# Side-chain replacements in a minibinder for a TfoX/Sxy family protein

A phenylalanine set between glycines is the landmark of this site on a TfoX/Sxy family protein. The site also includes a hydrophobic patch and a loop rich in arginine, and the binder is a 74-residue helical miniprotein. All structures and binding outcomes here are computed predictions, not measurements.

Target sequence: MESPRLIQSHSAEAAFAELVERYRGRPGVTTGTGFGASPGLRIAGRIFAMLIQGSLVVKLPAARVDELLTSGVGQPFDAGRGRPMREWVTIPESSLGEWRPLTAEAFAFVSDRR

Starting binder: VEEELMEGFTRRERRLFRRYMRRFRRVVRRAKRTGDAQAVKRAIKEISEEAIRKGMSEDYLDNLTEAMLNVIFQ

The landmark is target F35, which meets binder helices 2 and 3. Binder helix 4 runs from the target's R81, R83 and R86, past K59 and W88, to the patch around I47 and M50. Each variant is built on the running best and compared with it. Replacements always refer to the binder.

## V1→I

V1, at the binder's N-terminus, rests against target R46. With isoleucine, predicted binding is essentially unchanged. I1 also reaches target G45, but this small addition at the chain's end seems to count for little, and the starting design stays.

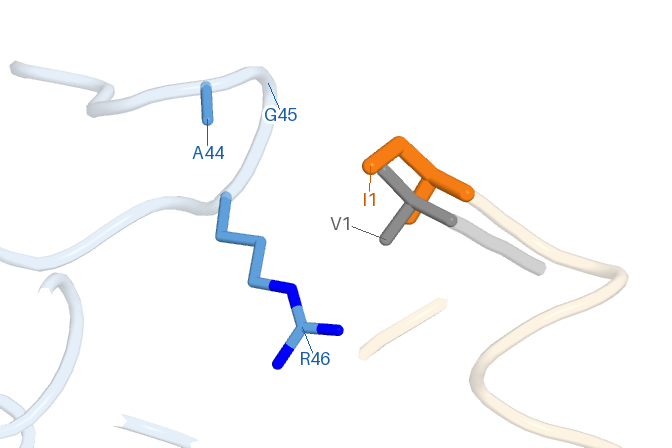
V1→I beside target A44, G45 and R46, with the old side chain gray, the new one orange and target residues blue. Dashes in these pictures mark polar contacts in a single prediction; the text counts only contacts that most of the models share.

## K41→E + K45→R + I52→V

In helix 3, K45 grazes target G80, while K41 and I52 have no consistent target contact. The variant ranks better and becomes the running best.

The new contacts are light: E41 with target G80, R45 with G80 and R81, and V52 with R83. Binder T65 now leans on target R81, while I44, S48 and E58 lose contacts with that loop. Less positive charge near the target's arginines may help, but no single replacement can take the credit.

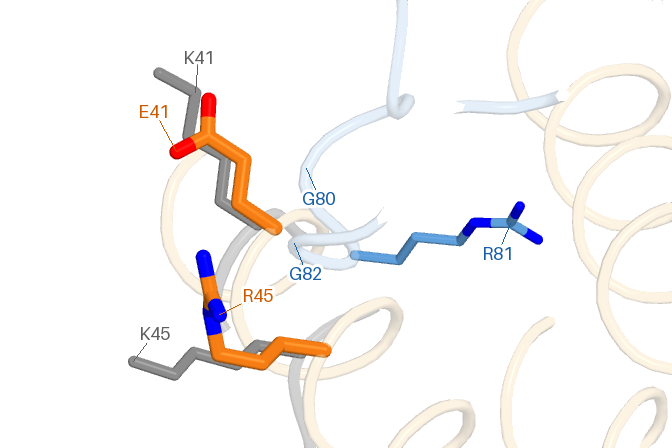
K45→R and K41→E near target G80, R81 and G82.

## A31→L + S48→D + E66→K

A31 in helix 2 lies against target F35, and S48 in helix 3 brushes R81. E66 in helix 4 forms a salt bridge with target K59 and sits against W88. This variant ranks far worse, and its placement is too uncertain for contacts to be read. A lysine facing K59 could be repelled, and leucine could crowd F35, but the effects cannot be separated.

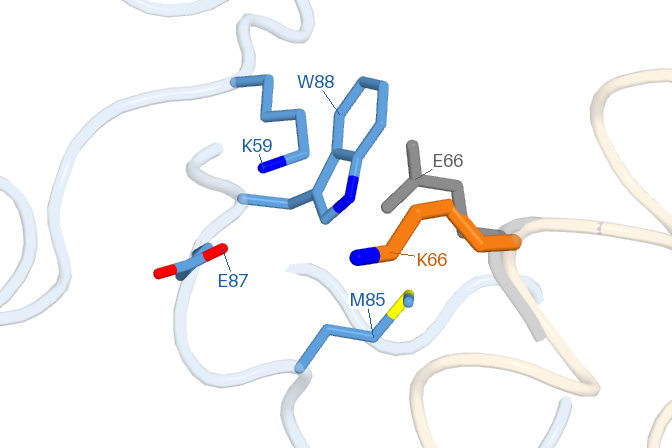
E66→K with target K59, M85, E87 and W88.

## E66→D

Here the glutamate that meets target K59 and W88 is shortened by one methylene. Predicted binding is improved, and D66 is carried forward.

The aspartate keeps the K59 salt bridge and hydrogen-bonds to W88. Binder L69, I72 and F73 gain packing with target W88, F35 and T33 respectively, although the backbone hydrogen bonds from N70 and I72 disappear. The shorter acid probably suits the spacing here, letting helix 4 settle differently.

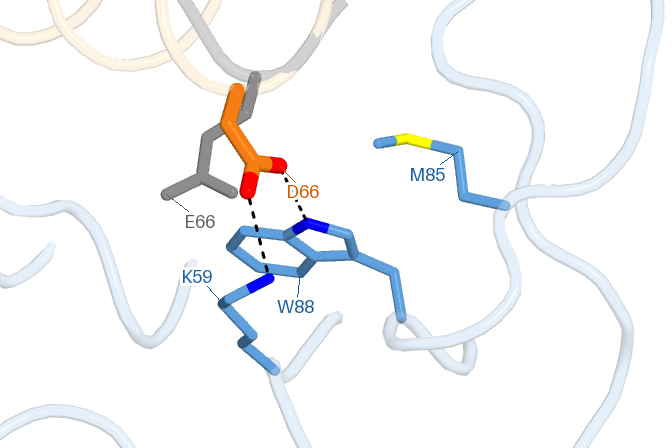
E66→D next to target K59, M85 and W88.

## R45→Y + F73→W + Q74→N

In the running best, R45 hydrogen-bonds to the backbone of target G80. F73, at the end of helix 4, nestles among target T33, G34, P39, G40, I47 and M50, and the terminal Q74 lies against R42. The combination is expected to be a much weaker binder.

Y45 rests on target R81 and G82 without the hydrogen bond, and N74 only skims T33 and R42. W73 makes extensive contacts, including hydrogen bonds to the S38 and P39 backbone, but binder I72 leaves F35. The larger ring may displace the helix end, though any of these replacements could contribute.

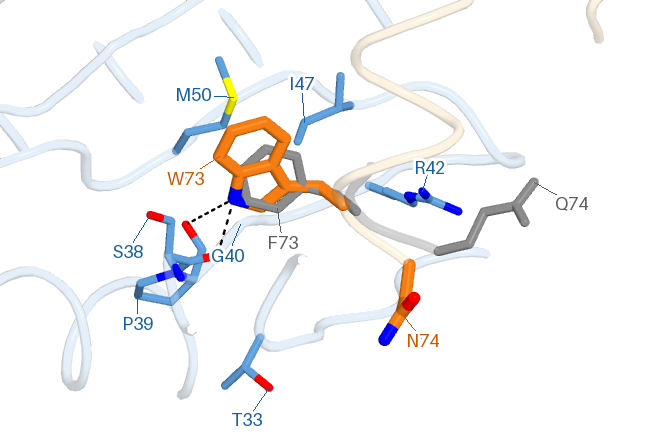
F73→W and Q74→N with target T33, S38, P39, G40, R42, I47 and M50.

## D62→N

D62 in helix 4 forms salt bridges with target R81 and R86. Its neutral counterpart ranks worse. N62 retains only a hydrogen bond to R81, and binder L61, L69 and Q74 also lose packing. The two side chains are nearly the same shape, so the missing charge is the likely cause.

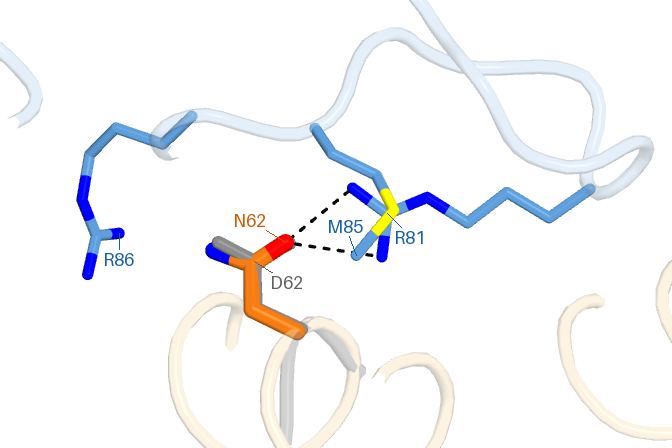
D62→N near target R81, M85 and R86.

## M68→F

M68 sits in helix 4 and makes no lasting contact with the target. Phenylalanine improves predicted binding and joins the running best.

F68 does not engage the target either, so direct contacts cannot explain the gain. Elsewhere, binder K32 and R45 gain hydrogen bonds to the backbone of target T33 and R81, and I44 meets G80, while L61 and T65 give up contacts with the arginine loop. The ring may adjust how the binder's helices pack together.

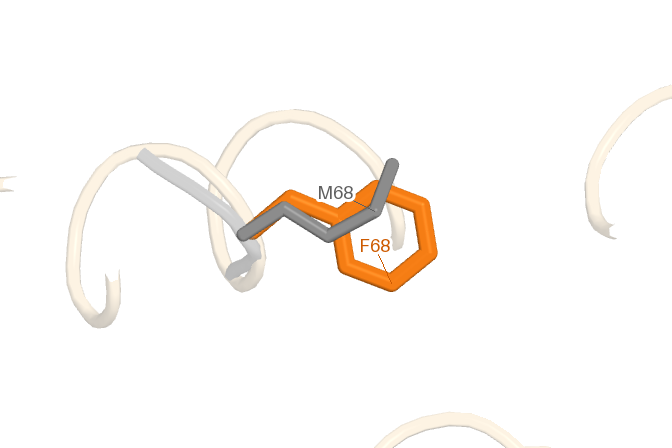
M68→F, with no target residue close enough to be drawn.

## D66→E

D66 pairs with target K59 and hydrogen-bonds to W88. Restoring glutamate, now alongside F68, reduces predicted binding.

E66 forms salt bridges with both K59 and R46, but its hydrogen bond to W88 gives way to simple packing. Binder K32 and R45 also lose their new bonds to the target backbone. As in the earlier comparison, the shorter acid appears to fit better, despite the extra salt bridge available to the longer one.

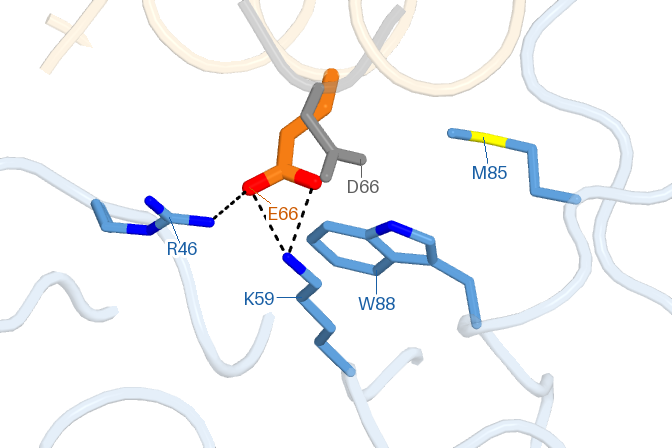
D66→E among target R46, K59, M85 and W88.

## R45→D

Binder R45 lies along target R81 and hydrogen-bonds to the backbone of G80 and R81. The aspartate variant is expected to be a weaker binder. D45 makes only glancing contact with those residues. An acid might seem suited to an arginine-rich loop, but this position probably needs reach and hydrogen-bond donors for the loop's backbone carbonyls.

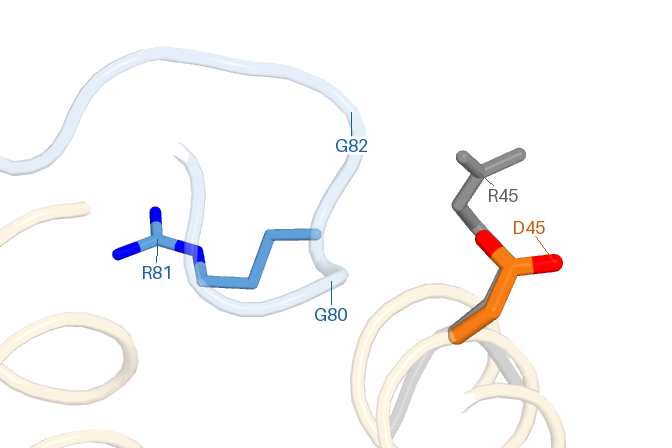
R45→D beside target G80, R81 and G82.

## F73→L

F73 fills a pocket lined by target T33, G34, S38, P39, G40, I47 and M50. With leucine, predicted binding is sharply reduced.

L73 keeps I47 and M50 and gains a backbone hydrogen bond to R42, but it loses the rest of the pocket. Binder V40 and I72 also come away from target F35. A broad, flat ring can lie against glycine and proline in a way that a branched side chain apparently cannot.

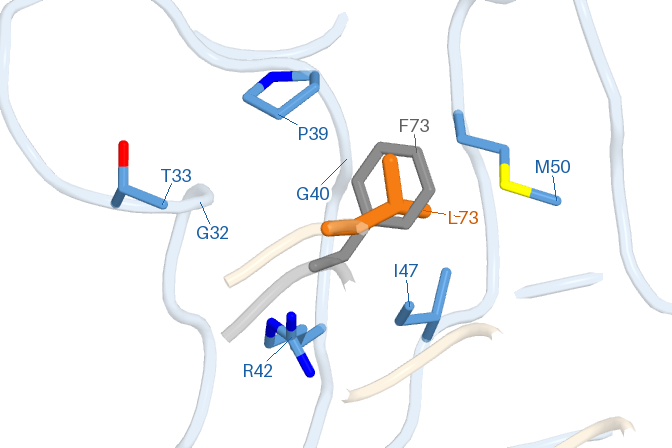
F73→L with target G32, T33, P39, G40, R42, I47 and M50.

## A37→I + T65→G + D66→E

Binder A37 in helix 3 touches target F35, T65 in helix 4 sits against R81 and M85, and D66 bonds to K59 and W88. Together the replacements rank worse.

I37 stays on F35, G65 hardly reaches M85, and E66 keeps K59 but lacks the W88 hydrogen bond. Glycine removes packing and tends to destabilize helices. However, D66→E ranks worse even alone, so the cost of the other two is unknown.

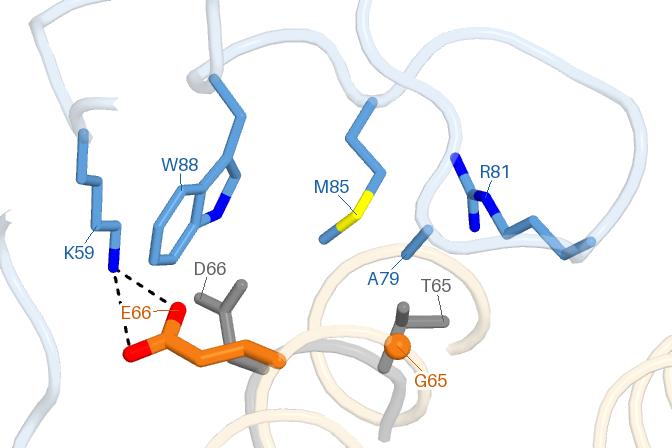
D66→E and T65→G near target K59, A79, R81, M85 and W88.

## Q74→W

The C-terminal Q74 now makes only faint contact with target T33 and R42. Predicted binding is reduced with tryptophan.

W74 lies against R42, and the backbones of binder N70 and F73 hydrogen-bond to that arginine. Meanwhile K32 and F73 lose target T33, and I72 loses F35. The bulky ring seems to draw the helix end toward R42 at the expense of more useful contacts.

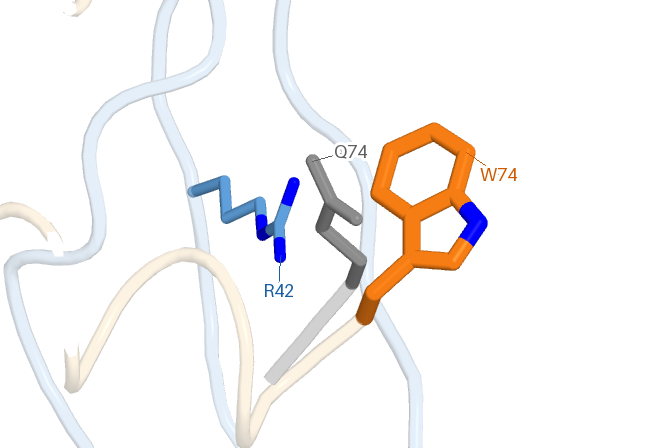
Q74→W beside target R42.

## F73→V

This replacement shrinks the side chain that spans the pocket from target T33 to M50. It ranks worse.

Like leucine, V73 retains I47 and M50 and makes a backbone hydrogen bond to R42, leaving the glycine-rich side uncovered. Binder Q74 picks up the target's G32 and A37. That may explain why valine costs less than leucine, a difference that size alone would not suggest.

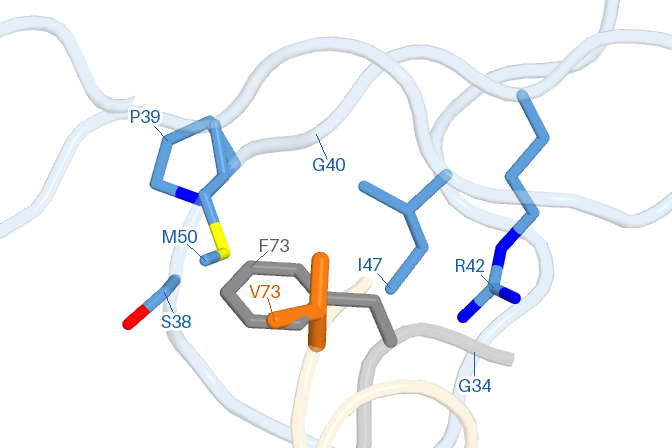
F73→V with target G34, S38, P39, G40, R42, I47 and M50.

## A37→V

Binder A37 is one of the residues surrounding target F35. Valine leaves predicted binding about where it was, and alanine is retained. V37 makes the same contact, suggesting room for a somewhat larger side chain but little to gain from one.

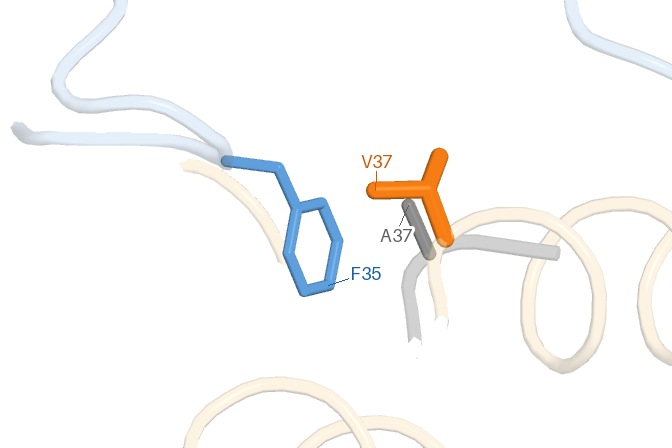
A37→V against target F35.

## E41→H

E41 in helix 3 just brushes target G80. The histidine variant ranks about the same, so the running best stands. H41 is equally peripheral, which suggests that a negative charge is not essential here.

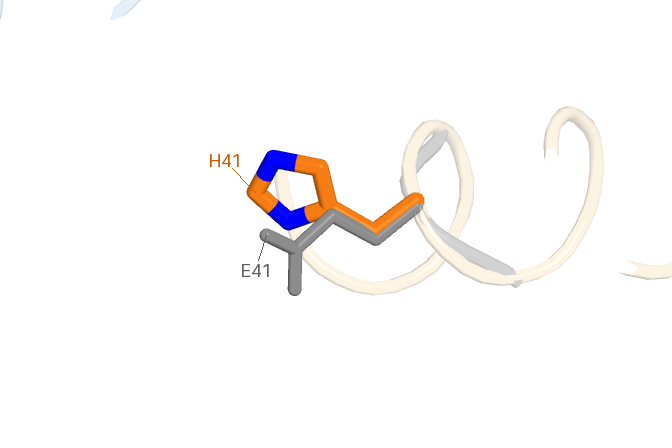
E41→H, with no target residue near enough to be shown.

## N70→Y

N70 in helix 4 hydrogen-bonds to the backbone of target I47. With tyrosine, the design is expected to bind much more weakly.

Y70 lies against target R46 and I47 and makes a backbone hydrogen bond to R42, but the bond to I47 is gone. Binder K32, V40 and E58 lose contacts with target T33, F35 and R81 respectively. The ring probably cannot replace the small amide without shifting the whole binder.

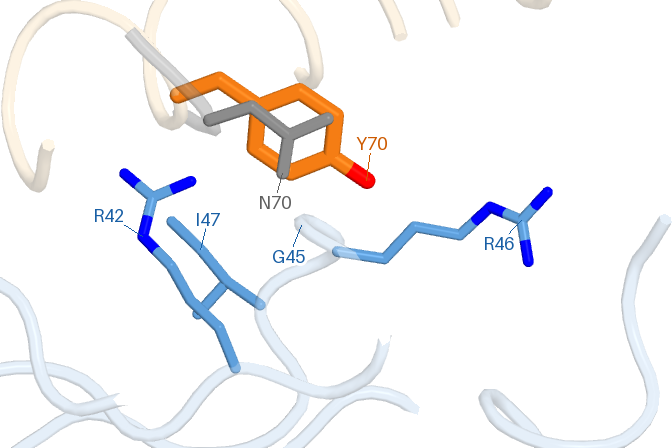
N70→Y near target R42, G45, R46 and I47.

## L61→Q

L61 in helix 4 lightly touches target R81 and R83. Predicted binding is effectively unchanged, and leucine stays. Q61 hydrogen-bonds to R83 and, through its backbone, to R81. Such bonds may offer little net gain where water can compete for them.

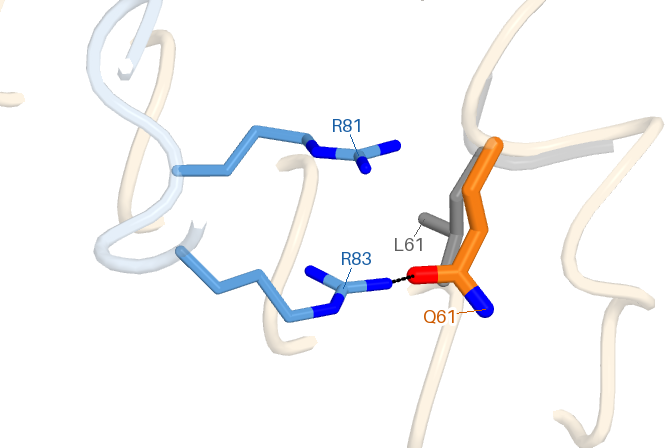
L61→Q beside target R81 and R83.

## A31→G

The methyl group of binder A31 rests against target F35. Removing it gives a variant that ranks about level with the running best, and it is not carried forward. G31 scarcely meets the ring, but the other binder residues around F35 probably suffice.

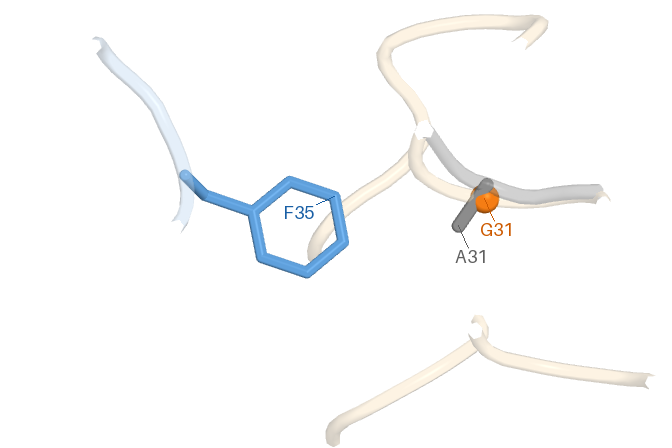
A31→G next to target F35.

## What this target wants from a binder

The overall best carries K41→E + K45→R + I52→V + E66→D + M68→F. It ranks far better than the starting design, and its interface is predicted with confidence.

Final binder: VEEELMEGFTRRERRLFRRYMRRFRRVVRRAKRTGDAQAVERAIREISEEAVRKGMSEDYLDNLTDAFLNVIFQ

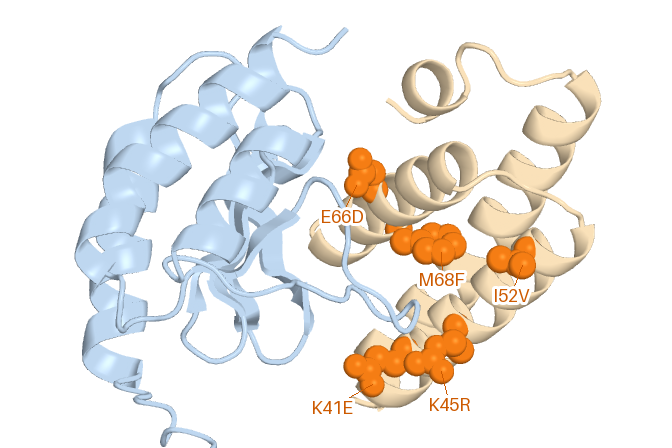
The whole final complex, with the target pale blue, the binder pale orange and the side chains that differ from the start as orange spheres.

The predictions favor phenylalanine at binder position 73, covering both the glycine-rich side of the pocket and target I47 and M50. Along the same helix, they favor a small amide at 70 for the I47 backbone, aspartate at 66 for K59 and W88, and a negative charge at 62 for R81 and R86. Arginine at 45 suits the backbone of the target's G80 and R81, and phenylalanine at 68 appears to help indirectly.

Binder E58 and D59 add salt bridges to the arginine loop, and L69 sits against target M50, A79 and W88, though none of them is varied here. Target F35 is surrounded by binder A31, K32, A37, V40 and I72. The replacements tried singly at 1, 31, 37, 41 and 61 make little predicted difference.

The predictions argue against leucine or valine at 73, bulky aromatics at 70 or 74, neutralizing 62, lengthening the acid at 66 and placing aspartate at 45. Added contacts are not enough by themselves, since several variants that gain them lose contact with target T33 and F35 and rank worse.